A minibinder against a GNAT family acetyltransferase

This site asks one small protein to handle two kinds of chemistry: strands that present aromatic side chains, and neighboring loops and helices dotted with charges of both signs. A binder has to cover the nonpolar surface without leaving polar groups stranded. The target is a GNAT family acetyltransferase from Pediococcus damnosus, and the binder has 64 residues. Every structure and outcome here comes from computation, not measurement.

Target sequence: MKNLQTKNYELHFPVQSDVDILFRYRSNIEIAHSEGRIPDKSRQETAKFLTQLLSKIDAGIVNYWLISDHTKNHLGGISIWGFNQEKTEAEVGYDILPKFQGKGVISEVFPEIEQYAFTVLKLQKLSVYTSKIDILSQHILRKNHYRLIEHWIEKNLKGEPTDMFHFAKTIEEYQK

Starting binder sequence: MKLPEDVREALKRRAERDPLAAYQLKAAEAEERGEKPRPPYRMFTGMFTLEERLGKLREYAFEE

Backbone model:
Amino acid sequence: MKNLQTKNYELHFPVQSDVDILFRYRSNIEIAHSEGRIPDKSRQETAKFLTQLLSKIDAGIVNYWLISDHTKNHLGGISIWGFNQEKTEAEVGYDILPKFQGKGVISEVFPEIEQYAFTVLKLQKLSVYTSKIDILSQHILRKNHYRLIEHWIEKNLKGEPTDMFHFAKTIEEYQK
Amino acid sequence: MKLPEDVREALKRRAERDPLAAYQLKAAEAEERGEKPRPPYRMFTGMFTLEERLGKLREYAFEE
Repeated sequence: MKNLQTKNYELHFPVQSDVDILFRYRSNIEIAHSEGRIPDKSRQETAKFLTQLLSKIDAGIVNYWLISDHTKNHLGGISIWGFNQEKTEAEVGYDILPKFQGKGVISEVFPEIEQYAFTVLKLQKLSVYTSKIDILSQHILRKNHYRLIEHWIEKNLKGEPTDMFHFAKTIEEYQK
Repeated sequence: MKLPEDVREALKRRAERDPLAAYQLKAAEAEERGEKPRPPYRMFTGMFTLEERLGKLREYAFEE
């Protein structure tokens, strides 16, 4: 298992003992709804989620890191997931707890995840999906030279139309 | 896999008042067609198959 680190953060593959930290987060109804996720109702539901997640990591079909700072606060998670059949393409997803949003966490960790994707996983293409209203994610992606390759309209959880963006970078673009 | 019909109907009823249920039903229907759930909100739903999520989805659909 390969953990990563940056100047201010540690990126850990999860272990089963992370269940209590994750349960506190995953049982929060407002956070879960903001992520389109059904909240966990018990520690046992979180333990089942974590067992399933670890199985997918062992199978090589998900990479997921927990993000912590040097005082061991849990800040959120970041993942490389959604591999195509040839395992040449995947996408990045992340969630930062509201308390830690807007503090540059993803800006600092995203280049490390991108480097892992292209140099360790040997991907040909890395994608990120975000919305027009997620200004911070768009900024991170443009700063890292991702190109907008697709745009469409989707309804959000309130039933409102929203612009969805597909940003991508290829291995050739990464190596320039 | 397809949603059991009782779960589908329960999700439809809940979706009238609960946008999360509407999203989860839409995601399940995409998976029945062999498609990934659409963004936004797809990471934790999309990492798991409909079969893996069914038990939790059933409990949610029938909760008051």

All edits are in the binder. Each variant is built on, and compared with, the best design so far, called the incumbent.

The first variant, leucine 20 to glutamine with arginine 38 to glutamine, behaves as a compromised binder in prediction. Leu20, in the binder's second helix, lies against target His33, Gly36, Arg37 and Ile38; glutamine trades that coverage for a hydrogen bond to the backbone of target Arg37. Arg38, in a binder loop, rests on target Trp152, whereas glutamine only grazes target Glu154. Either loss could be responsible.

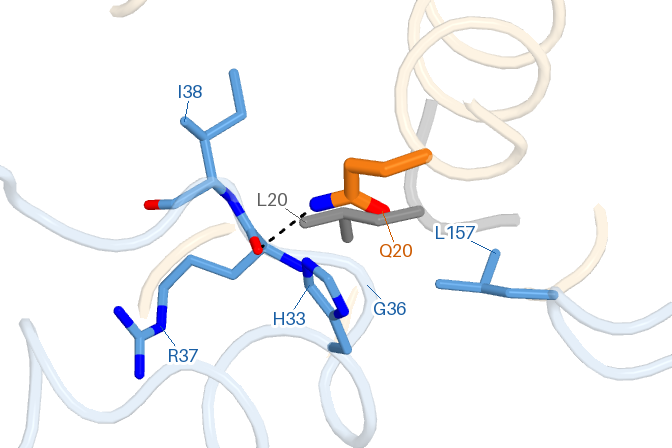
Leucine 20 to glutamine beside target His33, Gly36, Arg37 and Ile38, with the old side chain gray, the new one orange and target residues blue. Dashes in these pictures mark polar contacts in a single prediction; the text goes by what most predictions agree on, which may be fewer bonds.

Lysine 36 to leucine with tyrosine 41 to phenylalanine leaves the binder about equally good in the model. Both sit in the binder's loop. Leu36 exchanges a hydrogen bond to the backbone of target Gly82 for packing on target Trp81. Phe41 keeps the tyrosine's contacts with target Ser34, Glu35, Gly36 and Leu157, suggesting that the hydroxyl adds little. Neither edit is kept.

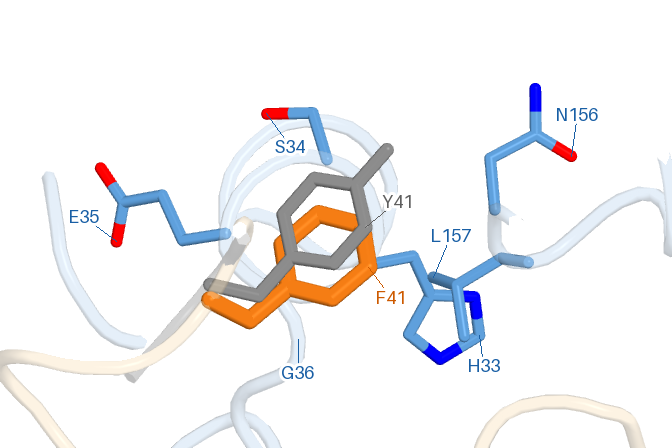
Tyrosine 41 to phenylalanine, with target Ser34, Glu35, Gly36 and Leu157.

Incorporating tyrosine 41 to valine and lysine 56 to serine is predicted to reduce affinity. Valine makes none of the ring's contacts steadily. Lys56, in the binder's fourth helix, forms salt bridges with target Asp40 and Glu45, packs on target Ile38 and hydrogen bonds to its backbone, despite the like charge of target Arg26 nearby. Serine merely brushes that isoleucine. Both shorter side chains give up contacts, so the cost cannot be divided between them.

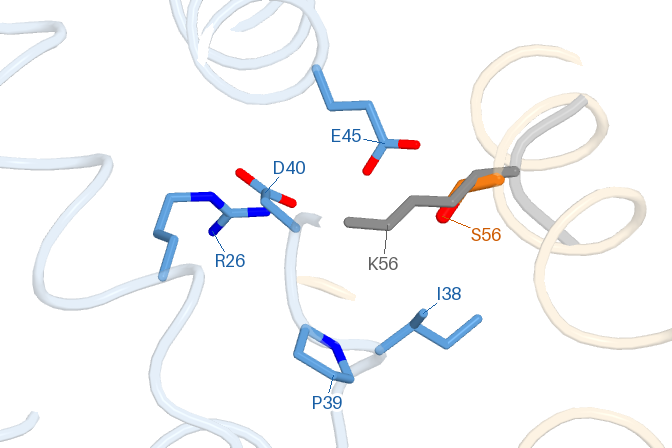
Lysine 56 to serine, with target Arg26, Ile38, Asp40 and Glu45.

Lysine 56 to leucine: predicted binding deteriorates versus the incumbent. Leucine still packs on target Ile38, but has no amino group for the salt bridges or the hydrogen bond. Those polar interactions appear to be worth more than any relief from repulsion by target Arg26.

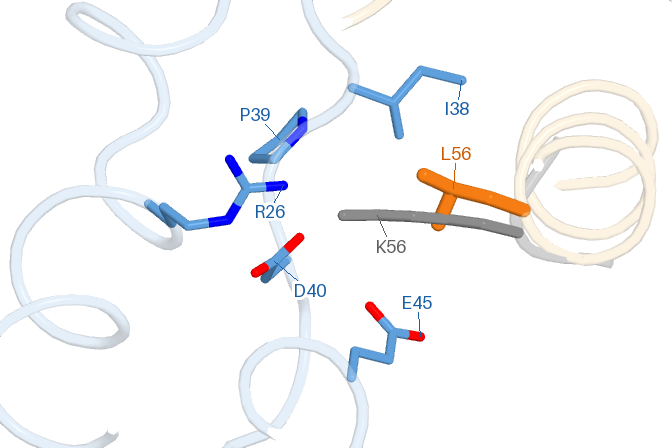
Lysine 56 to leucine, with target Arg26, Ile38, Asp40 and Glu45.

The glutamate 52 to alanine variant is modelled as a compromised binder. Glu52, also in the binder's fourth helix, pairs with the target's own Lys56. Alanine makes only marginal contact with target Gln52, and the missing salt bridge is the likely cost.

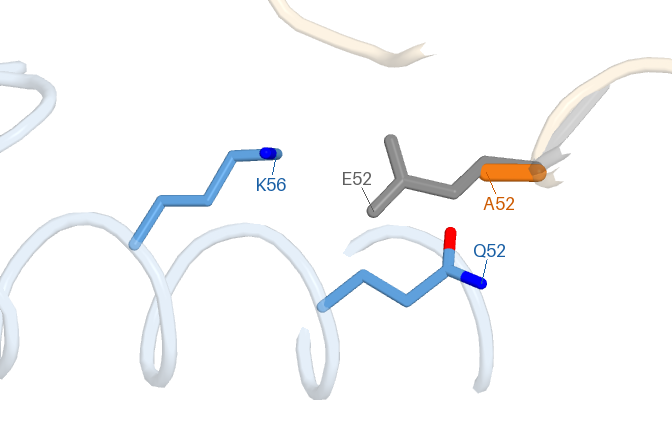
Glutamate 52 to alanine, with target Gln52 and Lys56.

Proline 40 to alanine with glycine 46 to methionine leaves predicted binding about as strong. In the binder's loop, Ala40 keeps the proline's contact with target Met164 but loses target Glu154. In the third helix, Met46 packs on target Trp81, which glycine hardly reaches. Hydrogen bonds are both gained and lost elsewhere, so the changes may cancel. The incumbent stays.

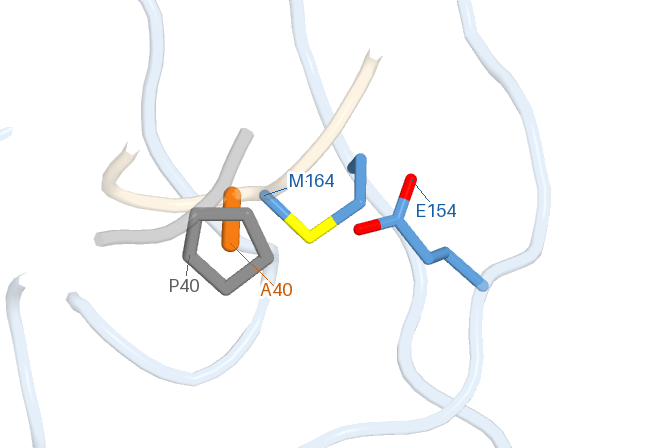
Proline 40 to alanine, with target Glu154 and Met164.

Incorporating arginine 42 to tyrosine is expected to boost affinity. Arg42, in the binder's third helix, packs on target Trp81 and forms a salt bridge with target Glu91. Tyrosine gives up both and lies against target Glu35, Gly36 and Leu157. A broad ring may cover this surface better than a flexible charged chain, enough to outweigh the lost ion pair. This variant becomes the incumbent.

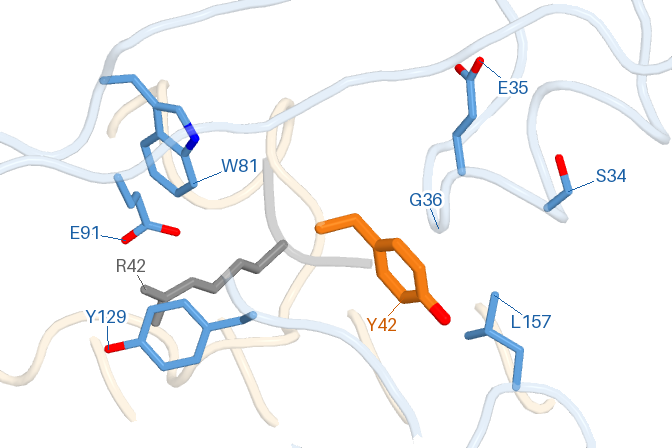
Arginine 42 to tyrosine, with target Glu35, Gly36, Trp81, Glu91 and Leu157.

Phenylalanine 44 to glutamine with glycine 46 to serine: computed binding falls below the incumbent's. From the binder's third helix, Phe44 packs on target Phe49, Tyr64 and Asp95, while glutamine contacts target Glu35 instead. Ser46 reaches target Trp81. Lost aromatic packing is a plausible cause, but the serine could also contribute.

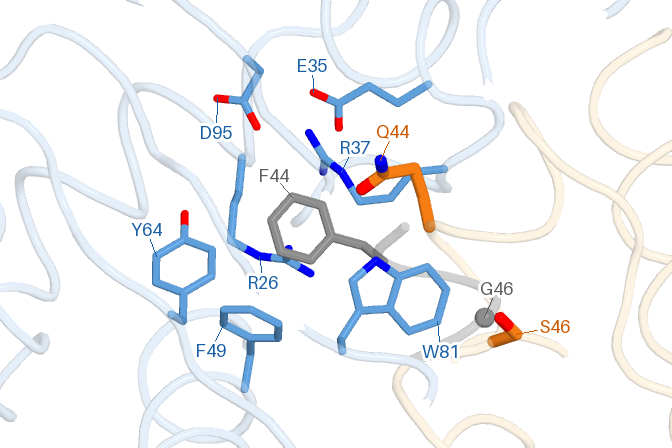
Phenylalanine 44 to glutamine and glycine 46 to serine, with target Glu35, Phe49, Tyr64, Trp81 and Asp95.

The variant with proline 39 to leucine and methionine 43 to tryptophan behaves as an improved binder in prediction. Met43, in the binder's third helix, touches target Trp81 and Gly93. Tryptophan keeps these, extends across the strands to target Tyr64, Ser79, Tyr94 and Asp95, and hydrogen bonds to the backbone of that Tyr94. An indole suits such a patch, offering both a wide face and a donor.

In the binder's loop, position 39 moves its contact from target Tyr129 to Glu154. Binder Lys36 now packs on target Tyr129, binder Arg38 gains a backbone hydrogen bond with target Trp152, and binder Phe44 leaves target Phe49 and Tyr64. The gain belongs to the pair of edits, and both join Tyr42 in the new incumbent.

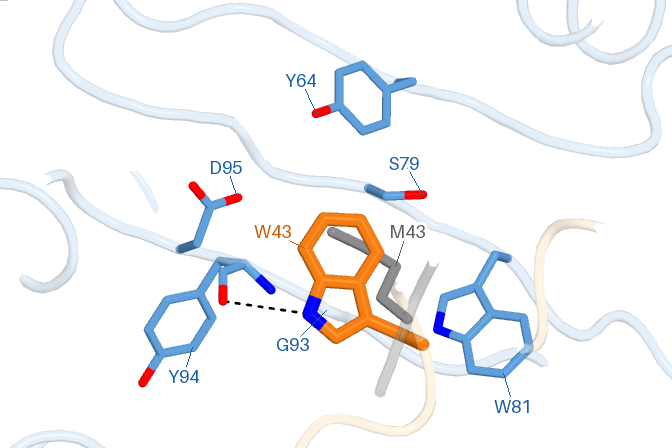
Methionine 43 to tryptophan, with target Tyr64, Ser79, Trp81, Gly93, Tyr94 and Asp95.

Arginine 38 to leucine with lysine 56 to aspartate leaves a binder predicted to be weaker. In this incumbent, Arg38 also forms a salt bridge with target Glu150. Leucine loses it, while keeping the packing and backbone hydrogen bond with target Trp152. Asp56 loses the lysine's whole polar network and brings negative charge toward target Asp40 and Glu45. Both edits may hurt.

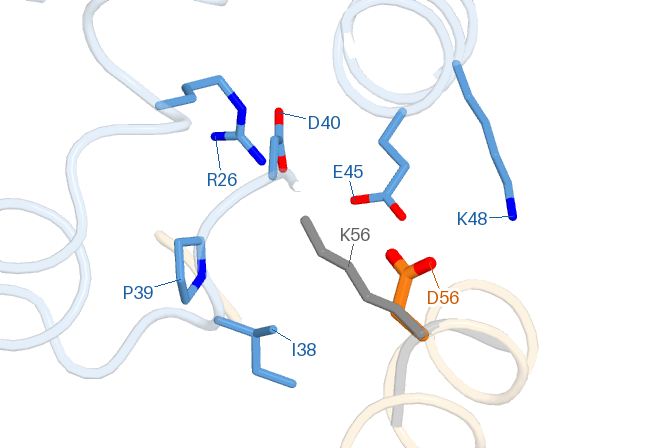
Lysine 56 to aspartate, with target Arg26, Ile38, Asp40, Glu45 and Lys48.

Incorporating arginine 38 to glutamine and glutamate 59 to alanine is predicted to reduce affinity. Gln38 stays on target Trp152 but loses the salt bridge and backbone hydrogen bond. Ala59, in the binder's fourth helix, removes a like charge near target Glu45 and makes no lasting contact. Any benefit from easing that repulsion is not enough to rescue the pair.

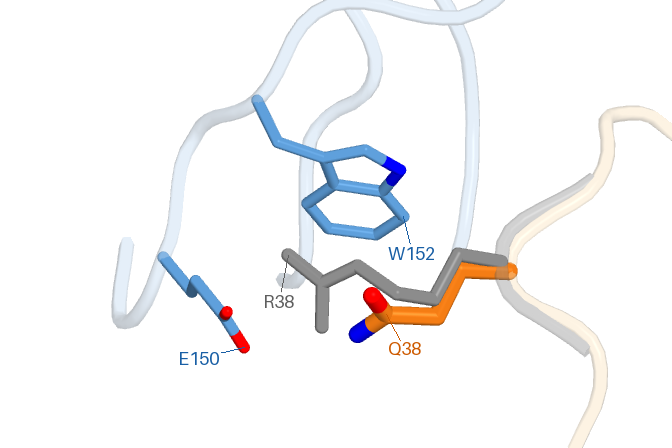
Arginine 38 to glutamine, with target Glu150 and Trp152.

Leucine 20 to proline with proline 40 to isoleucine: modelled binding deteriorates versus the incumbent. Pro20 retains only target His33 from the leucine's patch, and proline can strain a helix. Ile40 still touches target Met164, but the binder's loop loses its hydrogen bond to target Trp152 and its packing on target Glu154. The damage could start at either position.

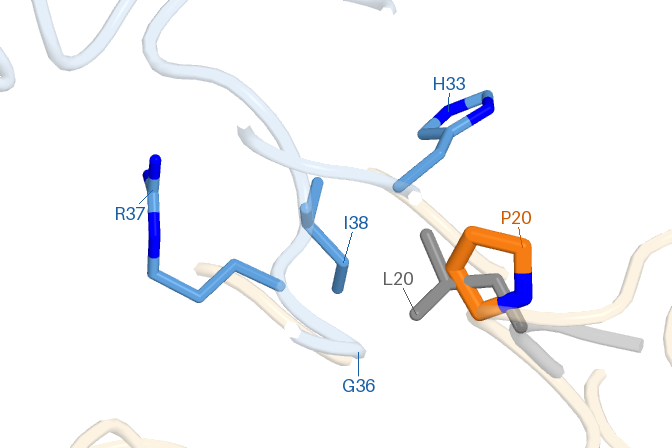
Leucine 20 to proline, with target His33, Gly36, Arg37 and Ile38.

The arginine 38 to tyrosine variant is computed to be a compromised binder. The ring packs on target Trp152, but the salt bridge to target Glu150 and the backbone hydrogen bond are gone. With this edit isolated, packing alone seems insufficient here: arginine can both lie against a ring and pair with an acid.

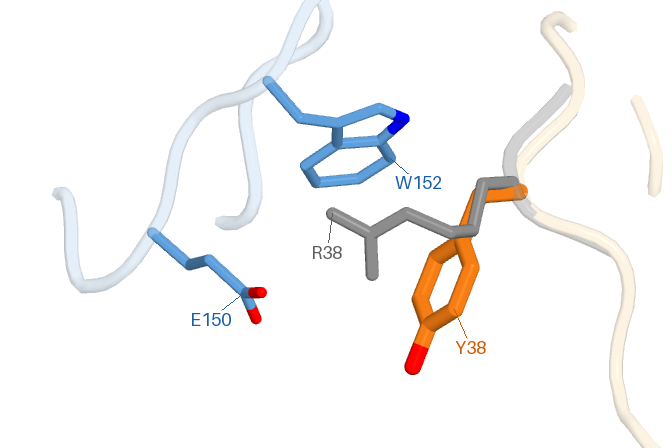
Arginine 38 to tyrosine, with target Glu150 and Trp152.

Phenylalanine 44 to glutamine leaves the binder equally good, or nearly so, in prediction. Phe44 now lies against target Glu35, Arg37 and Asp95, a polar setting in which glutamine's hydrogen bond to Glu35 may repay the lost packing. The earlier variant with Gln44 had Ser46 and different surroundings, so this result does not settle which edit hurt there. Phe44 stays.

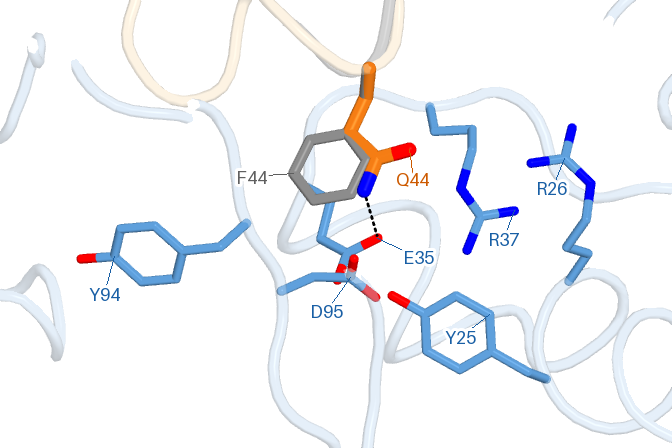
Phenylalanine 44 to glutamine, with target Glu35, Arg37 and Asp95.

Incorporating tyrosine 23 to tryptophan and tryptophan 43 to arginine is expected to reduce affinity. In the binder's second helix, Trp23 keeps target Leu157 but loses target Gly36. Arg43 preserves the hydrogen bond to the backbone of target Tyr94, yet its packing shrinks to target Trp81 and Gly93. This fits a need for the indole's breadth, although position 23 may share the cost.

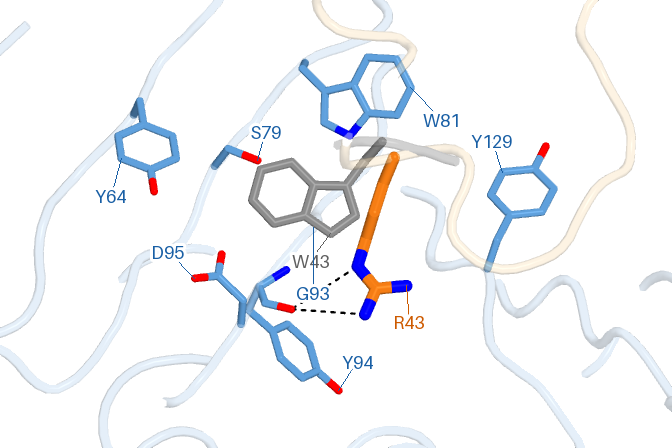
Tryptophan 43 to arginine, with target Tyr64, Ser79, Trp81, Gly93, Tyr94 and Asp95.

Leucine 20 to threonine: predicted binding holds roughly steady versus the incumbent. Threonine covers less, but still packs on target His33 and Ile38 and adds a hydrogen bond to the histidine, which may compensate. The glutamine and proline tried earlier both lost that isoleucine, though neither was tested alone. Leu20 stays.

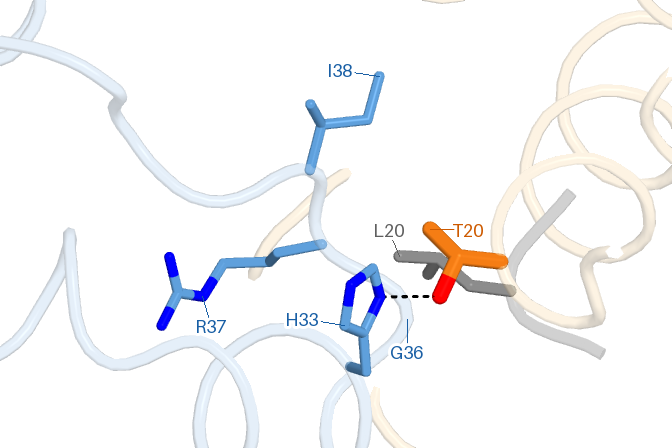
Leucine 20 to threonine, with target His33, Gly36, Arg37 and Ile38.

The glutamate 52 to arginine variant behaves as a severely compromised binder in prediction. Like alanine, arginine loses the salt bridge to target Lys56 and only skims target Gln52. It also puts a positive charge where the target presents one, which probably explains the much larger penalty.

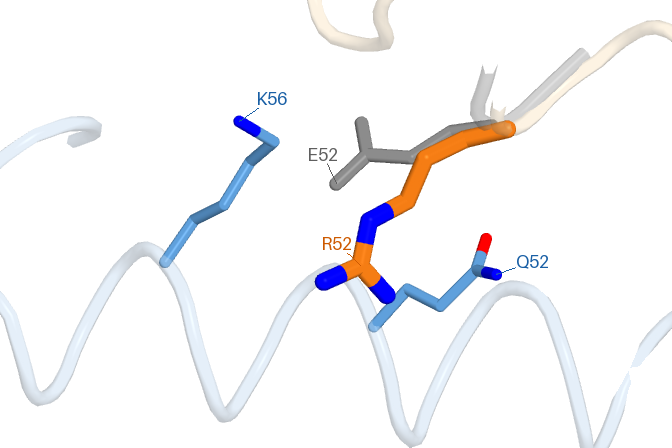
Glutamate 52 to arginine, with target Gln52 and Lys56.

Lysine 36 to glutamine leaves the binder weaker in the model. In this incumbent, Lys36 pairs with target Glu91 and packs on target Tyr129, and glutamine scarcely reaches either. Leucine was tolerated here alongside Phe41, but the lysine had no such salt bridge then, so its value seems to depend on the surrounding design.

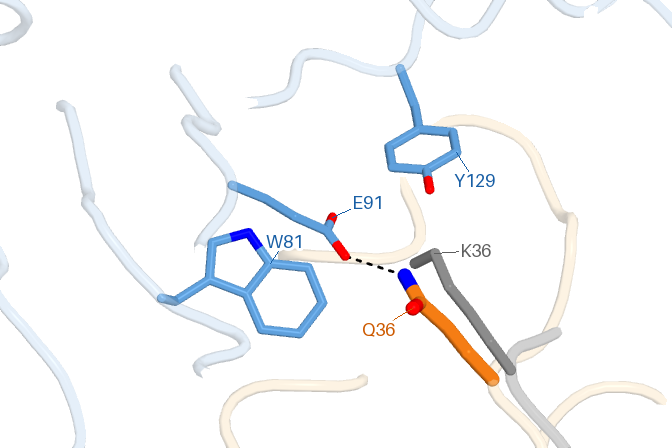
Lysine 36 to glutamine, with target Trp81, Glu91 and Tyr129.

The best design overall carries proline 39 to leucine, arginine 42 to tyrosine and methionine 43 to tryptophan. It is predicted to bind far better than the start, with a confidently modelled interface. Its Tyr42 now packs on target Trp81, so the contacts that ring first made are not a fixed feature.

Final binder sequence: MKLPEDVREALKRRAERDPLAAYQLKAAEAEERGEKPRLPYYWFTGMFTLEERLGKLREYAFEE

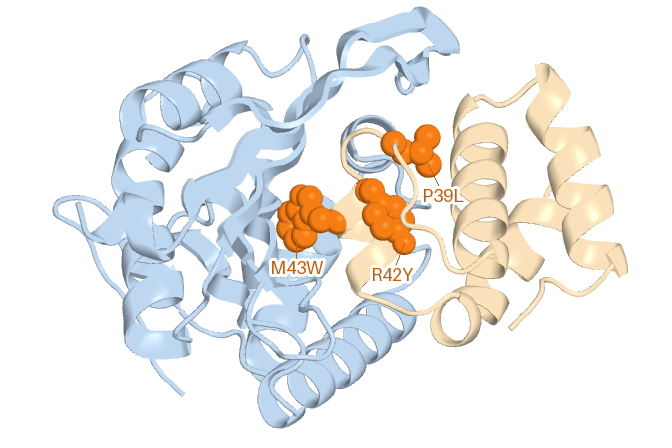
The final complex, with the target pale blue, the binder pale orange and the side chains that differ from the start as orange spheres.

For this target, the predictions favor aromatic side chains in the binder's third helix: tyrosine at 42, and tryptophan at 43 spread over the strands around target Trp81, the latter introduced together with Leu39. Around that center they favor matched charges, with binder Lys36 at target Glu91, binder Arg38 at target Glu150 and Trp152, binder Glu52 at target Lys56, and binder Lys56 at target Asp40 and Glu45.

There is more latitude at binder position 20 (leucine or threonine), at 44 (phenylalanine or glutamine, once Leu39 and Trp43 are present) and probably at 41 (tyrosine or phenylalanine). Paired edits caution against proline at 20, valine at 41 and arginine at 43. Most clearly, the predictions argue against neutralizing the paired charges, even when packing survives, and above all against a positive side chain at binder position 52.